A phenylalanine lies among the strands of our target, the subtilisin inhibitor domain-containing protein from Planobispora, offering an aromatic ring to a helical minibinder of 94 residues. Every structure and binding outcome here comes from computation, and none has been measured.

Target sequence: MRRLLVLAAATPLLLSGTASAATPSSPHRAPAPDRAFMLAVADDNQDLLTGRYAVLQCDPPGGTHRKGTKSCEALEKARGNPAAIARDRNRSCTTEYKPVKAFAVGTWDGENIIFEHTYGNFCAMLAATGPLFDF

Starting binder: LDDLFDDEDDSPEDVFQKMIILMYRSRKQKASSSSSISPELIEELYDLIFEGARLMISYAANGSSEESEEEFRRKFEDLKRRTKEALERVRRSQ

Backbone model:
Amino acid sequence: MRRLLVLAAATPLLLSGTASAATPSSPHRAPAPDRAFMLAVADDNQDLLTGRYAVLQCDPPGGTHRKGTKSCEALEKARGNPAAIARDRNRSCTTEYKPVKAFAVGTWDGENIIFEHTYGNFCAMLAATGPLFDF
Amino acid sequence: LDDLFDDEDDSPEDVFQKMIILMYRSRKQKASSSSSISPELIEELYDLIFEGARLMISYAANGSSEESEEEFRRKFEDLKRRTKEALERVRRSQ
Repeated sequence: MRRLLVLAAATPLLLSGTASAATPSSPHRAPAPDRAFMLAVADDNQDLLTGRYAVLQCDPPGGTHRKGTKSCEALEKARGNPAAIARDRNRSCTTEYKPVKAFAVGTWDGENIIFEHTYGNFCAMLAATGPLFDF
Repeated sequence: LDDLFDDEDDSPEDVFQKMIILMYRSRKQKASSSSSISPELIEELYDLIFEGARLMISYAANGSSEESEEEFRRKFEDLKRRTKEALERVRRSQ
């Protein structure tokens, strides 16, 4: 009469899903990164046609951005929002008016982010956004 | 906006620059206009632009094999075509 209790080991048939047939025989690309931006800076307050452009990936850092690691650190502290980057109040900038536009479009942890701002000069942009637009 | 994608020989970098310009111009139009473009069509344009951004980021991450470059070009040509069709609908709806 007590041998039926062992039948409840319905158990481990779940483990039949252990066929780790992770044979990478199918060619496929890595999925798009969850933390990434297209960035632009235009130095003369005109259309972005004359601007500079960078691709930034975070976690891991990558893309074309020459200061990508530090830019990702700044964005991490700001939870992916360029507008929330801590301002460098110790940076000494002139008041010369030579406007620069900064533009970013990207994703951060499944959220689409758009950022646009015009700064009075390049130094003011660096003070506000750190290395993010320094490319 | 619709003249932005008239070049058929655009490099991937040229397409990337044009996608950023489109996003920037679309934001300025949205901020200054209260009415003429439906919210659904604006959202469709943003989805196309973010798809382009993800495609460019993925391409940059995967390096430059001949196979990956051909796949990238095909996907960007399709994206460019869909973007032009969406922009044409914007023009007709105004």

That ring is the target's Phe103, and the binder's first two helices cover it and the surrounding surface. Each mutant changes the binder and is compared with the template, the best design so far.

## Mutant 1

Q: If A60Y were the only difference from the template, would predicted binding remain the same?

A: No, it would increase. Ala60, in helix 2, has no steady contact, whereas tyrosine reaches target Val55 and Thr64. The added packing probably outweighs the loss of binder Tyr24's hydrogen bond to target Lys101. This becomes the template.

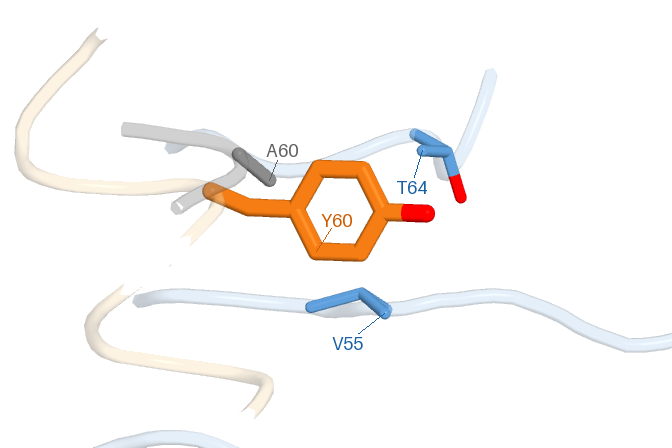
A60Y beside target Val55 and Thr64, with the old side chain gray, the new one orange and target residues blue. In every panel, a dashed line is a polar contact in that particular model; the discussion ignores those that don't recur across predictions.

## Mutant 2

Q: How do F50L and G52R affect predicted binding strength?

A: It falls sharply. In helix 2, Phe50 rests on target Val105, Asn112, Ile113 and Ile114, while Gly52 makes no steady contact. The mutant cannot be placed reliably, so contacts cannot tell us which change matters.

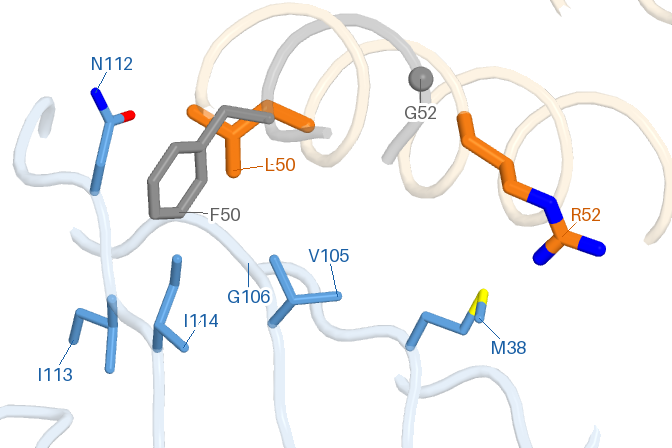
F50L and G52R with target Met38, Val105 and Ile114.

## Mutant 3

Q: Should Q17R and I21V go into affinity maturation?

A: They are optional; predicted binding seems unaffected. In helix 1, arginine keeps glutamine's contact with target Tyr53 and adds hydrogen bonds to the backbone of target Leu49 and Gly51. Valine, like isoleucine, touches target Leu48 and Leu49. The template stays.

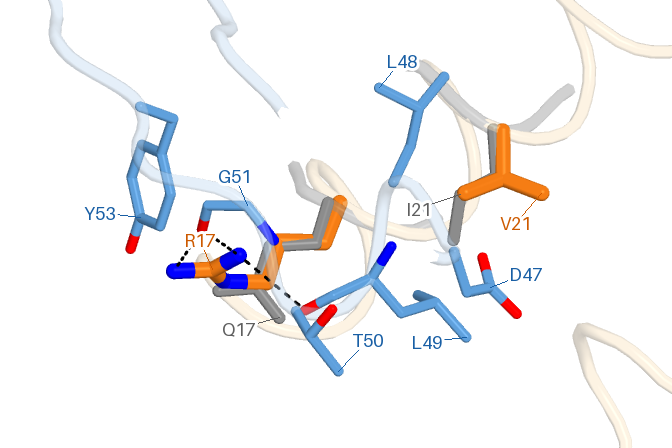
Q17R and I21V with target Leu48, Leu49, Gly51 and Tyr53.

## Mutant 4

Q: Is the F50M mutant a better, worse or equivalent binder in the model?

A: Equivalent. The binder shifts, and methionine keeps target Val105 while trading Asn112, Ile113 and Ile114 for Gly106 and Thr107. Binder Tyr46 picks up target Val105 and Asn112, perhaps compensating. We keep Phe50.

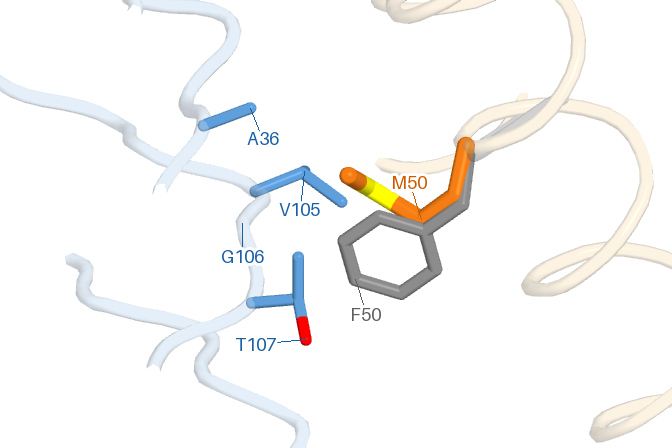
F50M near target Val105, Gly106 and Thr107, with the old binder overlaid on the new pose.

## Mutant 5

Q: Does the version with I21S and I57F have improved predicted binding?

A: No, it declines. Binder Ile21 lies against target Leu48 and Leu49, and Ile57, in helix 2, against target Ala36. Serine may give up hydrophobic packing and phenylalanine may crowd, but no dependable pose emerges to confirm either.

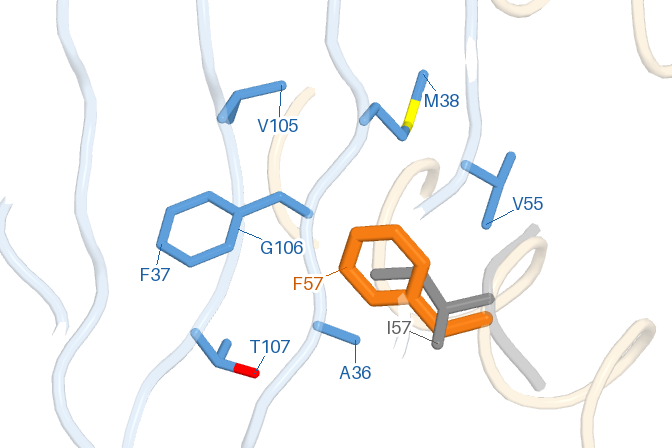
I57F overlaid on the earlier pose, near target Ala36, Met38 and Val55.

## Mutant 6

Q: With F16Y and A53L, would predicted binding remain the same?

A: Yes, roughly. Either ring at binder position 16 meets target Met38. Ala53, in helix 2, only grazes target Val105; leucine reaches target Phe37 and Gly106 as the binder shifts. The extra bulk brings no evident gain, and the template stays.

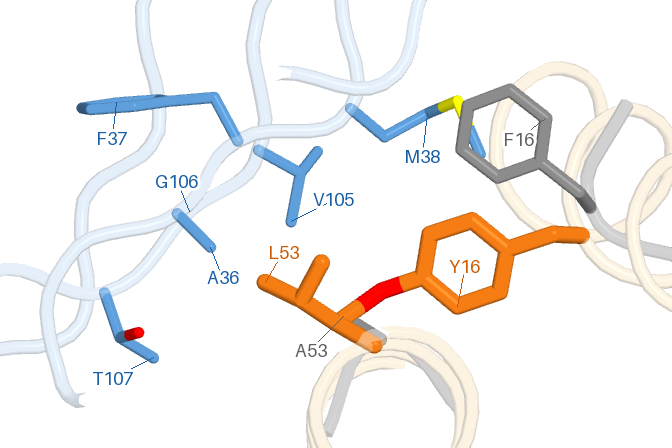
A53L and F16Y near target Phe37, Met38 and Gly106, with the old binder overlaid on the new pose.

## Mutant 7

Q: What do M23A and A61Q do to predicted binding strength?

A: It increases. In helix 1, Met23 covers target Phe103, Val105 and Ile114; alanine retains only Phe103. Loop residue Ala61 skims target Pro33 and Gln57, whereas glutamine packs against Gln57 and hydrogen-bonds to it. Closer seating or the new bond could explain the gain. Both changes enter the template.

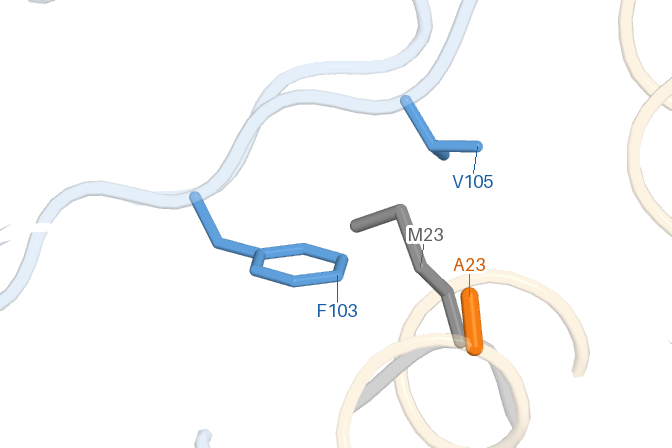
M23A near target Phe103 and Val105, with the old binder overlaid on the new pose.

## Mutant 8

Q: Should Q17A and Y24L be taken forward?

A: No; they seem to undermine predicted binding. Alanine still touches target Tyr53. Tyr24, in helix 1, spans target Asp47, Leu48, Lys101, Phe103 and Glu116, and in this template hydrogen-bonds to Lys101. Leucine keeps only Phe103 and Glu116, so lost reach and the missing hydroxyl are plausible causes.

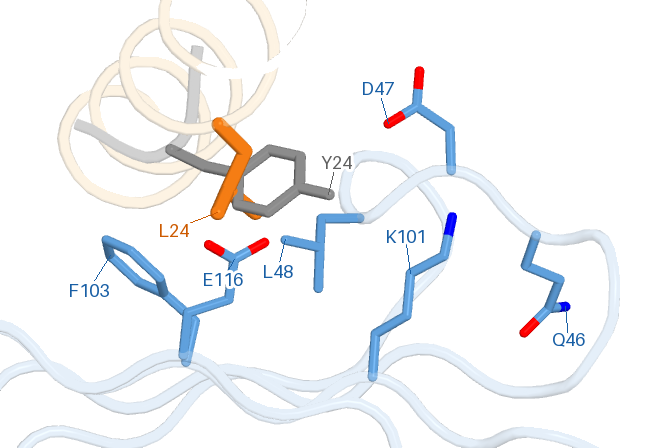
Y24L with target Asp47, Leu48, Lys101, Phe103 and Glu116.

## Mutant 9

Q: Do Y24W and F50Y make a better, worse or equivalent predicted binder?

A: Worse. Tryptophan keeps most of Tyr24's neighbors but loses target Glu116 and the hydrogen bond to Lys101. Tyrosine at binder position 50 exchanges target Gly106 for Thr107. Being aromatic is apparently not enough at one position or both.

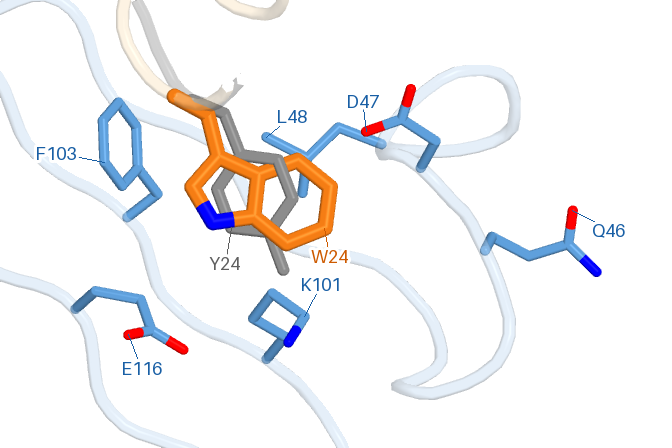
Y24W with target Leu48, Lys101, Phe103 and Glu116.

## Mutant 10

Q: Is modelled binding improved by K28E with F50M?

A: No, it drops steeply, leaving no trustworthy pose. Binder Lys28, in helix 1, has no steady contact here, while Phe50 covers target Val105, Gly106 and Asn112. F50M alone was neutral earlier, so glutamate may be repelled by the acidic target surface nearby, though the template has since changed.

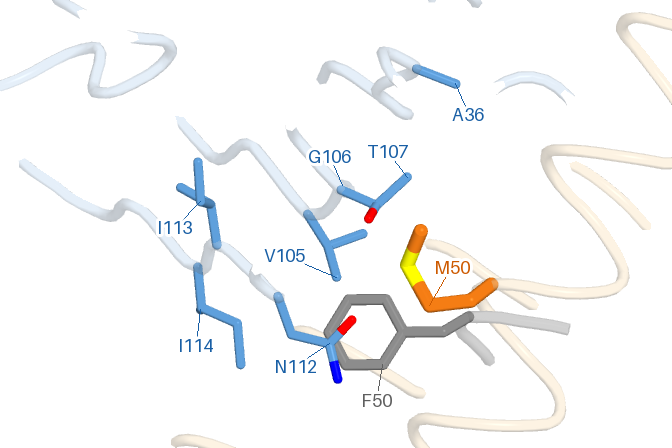
F50M with target Val105, Gly106 and Asn112.

## Mutant 11

Q: If only M56A and E69R differed, would predicted binding remain the same?

A: No, it would rise. Met56, in helix 2, has no steady partner, yet alanine meets target Val55, perhaps because it lets the helix approach. Position 69, in helix 3, makes no lasting contact either way. We cannot divide the credit, and both join the template.

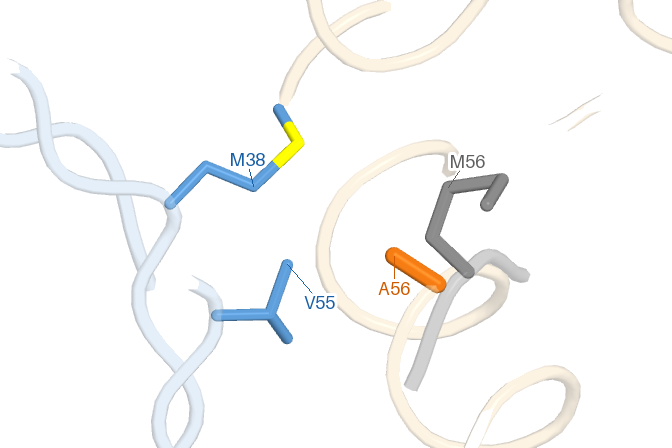
M56A with target Met38 and Val55.

## Mutant 12

Q: What is the predicted impact of G52R and S58A?

A: Binding weakens greatly, and the pose is uncertain. In helix 2, Gly52 brushes target Met38 and Ser58 has no steady contact. Both mutants carrying G52R fare badly, suggesting that a long, charged side chain is unwelcome there, although it is never tested alone.

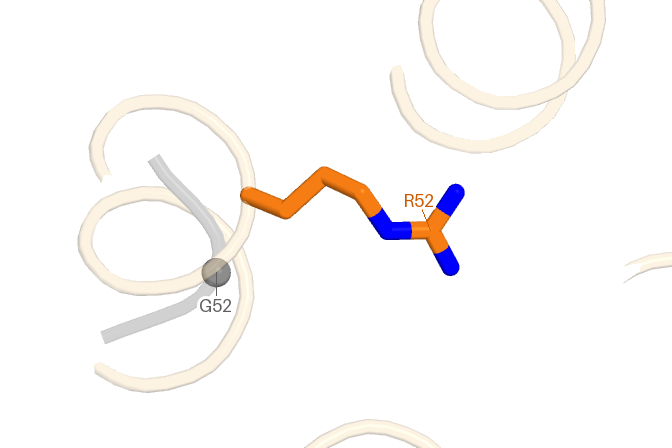
G52R, with no target residue near enough to draw.

## Mutant 13

Q: Do I49V and S93A belong in affinity maturation?

A: Yes; they seem to boost predicted binding. Valine, in helix 2, touches target Val105 just as isoleucine does, and position 93, in helix 3, has no steady contact before or after. The contacts do not explain the gain. Both enter the template.

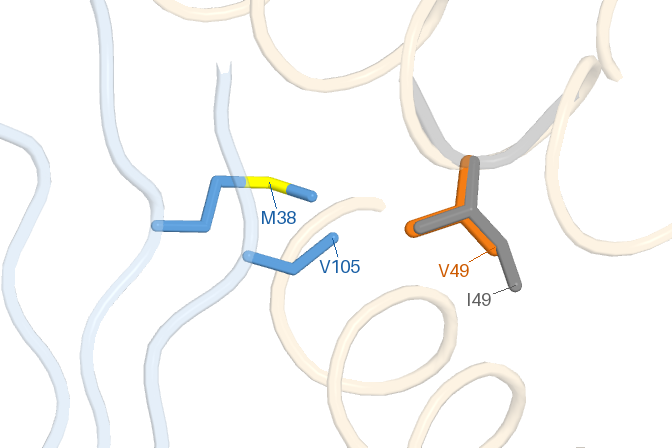
I49V with target Met38 and Val105.

## Mutant 14

Q: With Y24L and Y46E, is the modelled binder better, worse or equivalent?

A: Much worse. Leucine loses target Asp47 and Lys101, hydrogen bond included. Tyr46, in helix 2, lies on target Ile114, which glutamate scarcely reaches. The binder shifts, breaking salt bridges from its Arg25 and Lys28 to target Asp47 and Glu116, respectively.

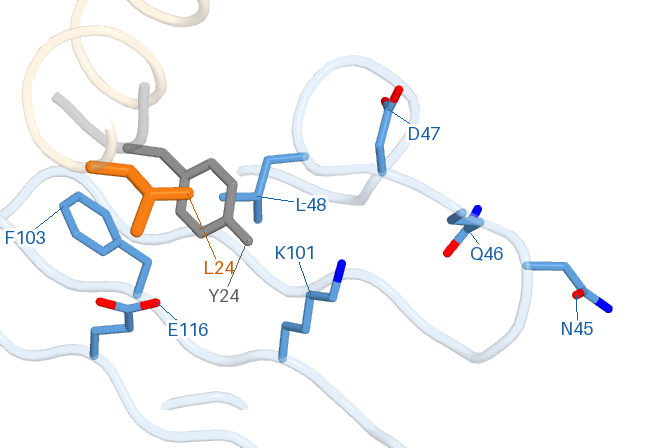
Y24L with target Asp47, Lys101 and Glu116.

## Mutant 15

Q: Does pairing Y24L with F50M improve predicted binding?

A: No, it declines severely. The changes remove the ring that bonds to target Lys101 and the ring covering target Val105 and Ile114. Losing both may leave the helices poorly anchored, but no reliable pose shows how.

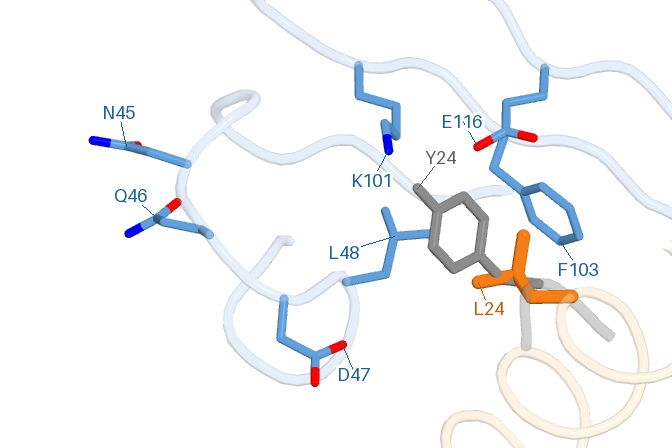
Y24L with target Leu48, Lys101 and Phe103.

## Mutant 16

Q: Would predicted binding remain the same with Y24L and R54I?

A: No, it would fall a long way. Leucine again loses target Asp47 and Lys101. Arg54, in helix 2, forms a salt bridge with target Asp34 and touches Thr107; uncharged isoleucine merely grazes target Ala32 and Pro33. Polar contacts vanish on both helices, a likely cause.

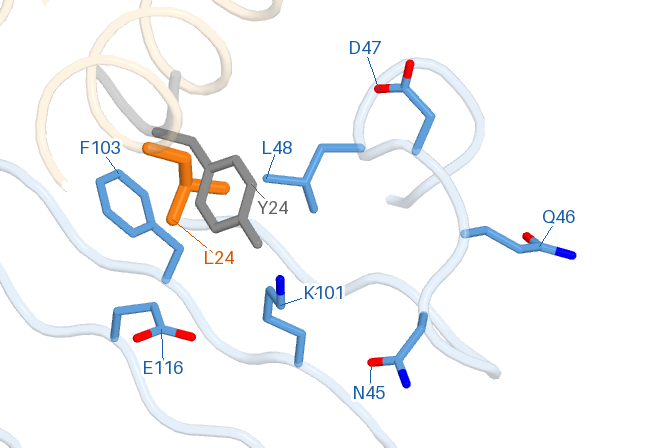
Y24L with target Asp47, Lys101 and Phe103.

## Mutant 17

Q: How do I21K and I57M alter computed binding strength?

A: It decreases. Lysine keeps Ile21's contact with target Leu49 and adds Tyr53. Methionine at binder position 57 gains target Asp34 but loses Val55 and Leu56. The pose moves and binder Arg25 loses its salt bridge, suggesting that the compact isoleucines seat the helices better.

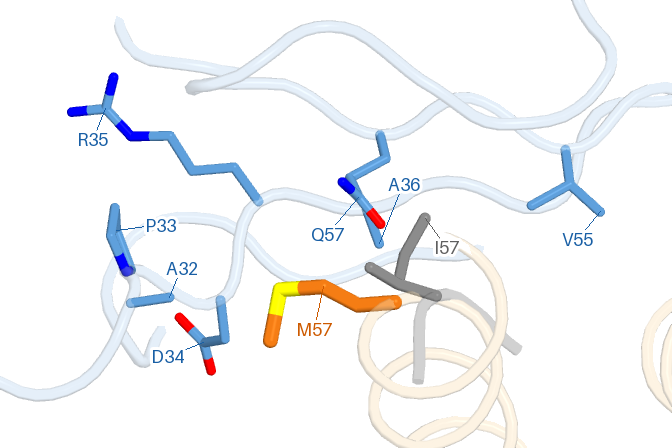
I57M with target Pro33, Asp34, Ala36 and Val55.

## Mutant 18

Q: Should Y46E and F50M be carried forward?

A: No; they seem to undermine predicted binding badly. Glutamate still touches target Ile114, and methionine keeps Phe50's partners while adding target Thr107. The contacts explain little, although a charge against hydrophobic Ile114 may be costly.

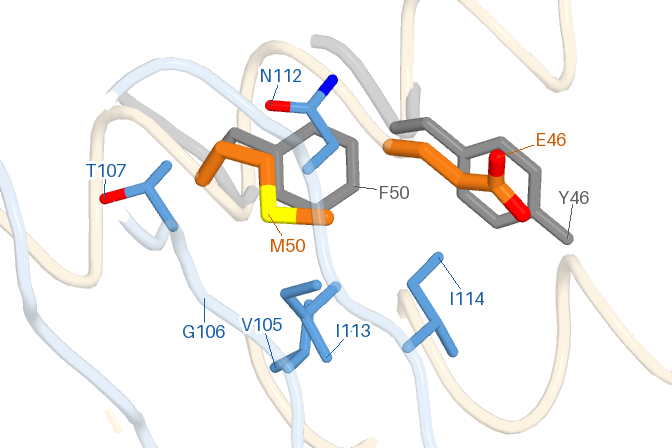
F50M and Y46E with target Val105, Thr107 and Ile114.

## Mutant 19

Q: Do S33G and F50M give a better, worse or equivalent predicted binder?

A: Worse. Binder loop position 33 has no steady contact as either residue. Methionine gains target Thr107 but loses Asn112 and Ile114. A similar trade was neutral earlier, so the newer template or glycine's flexibility may matter.

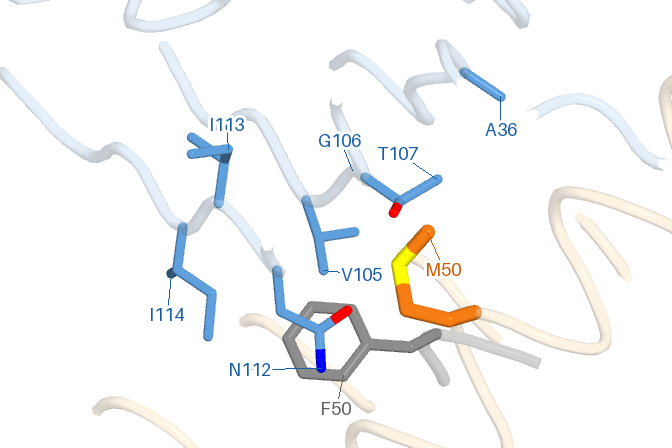
F50M with target Val105, Thr107, Asn112 and Ile114.

## What the target wants

Mutant 13 is the best design overall, carrying M23A, I49V, M56A, A60Y, A61Q, E69R and S93A. It is predicted to bind far better than the start, with a confidently modelled interface.

Final binder: LDDLFDDEDDSPEDVFQKMIILAYRSRKQKASSSSSISPELIEELYDLVFEGARLAISYYQNGSSEESREEFRRKFEDLKRRTKEALERVRRAQ

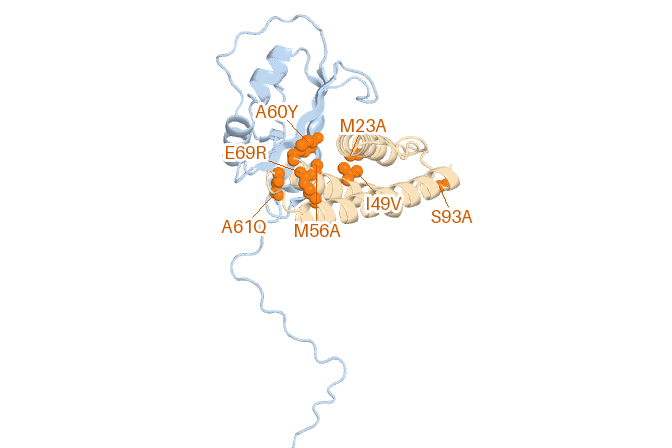
The final complex, target pale blue and binder pale orange, with side chains that differ from the start as orange spheres.

On helix 1, the predictions favor Tyr24, whose ring meets target Phe103 and which hydrogen-bonds to Lys101. Binder Ile20 and Ile21 supply hydrophobic packing, while Arg25, Arg27 and Lys28 offer positive charge to target Asp47 and Glu116.

On helix 2, they favor Tyr46 and Phe50 over the target's Val105 and Ile114 patch, Arg54 opposite target Asp34, and Ile57 and Tyr60 around target Val55. Only A60Y improves predicted binding on its own. Small side chains at binder positions 23, 49 and 56, and glutamine at 61, arrive in favorable pairs.

The predictions discourage leucine or tryptophan at binder position 24, glutamate at 28 or 46, arginine at 52, and replacing Arg54 or Ile57, though each warning rests on paired changes. Methionine at 50 is tolerated once but never brings a predicted gain.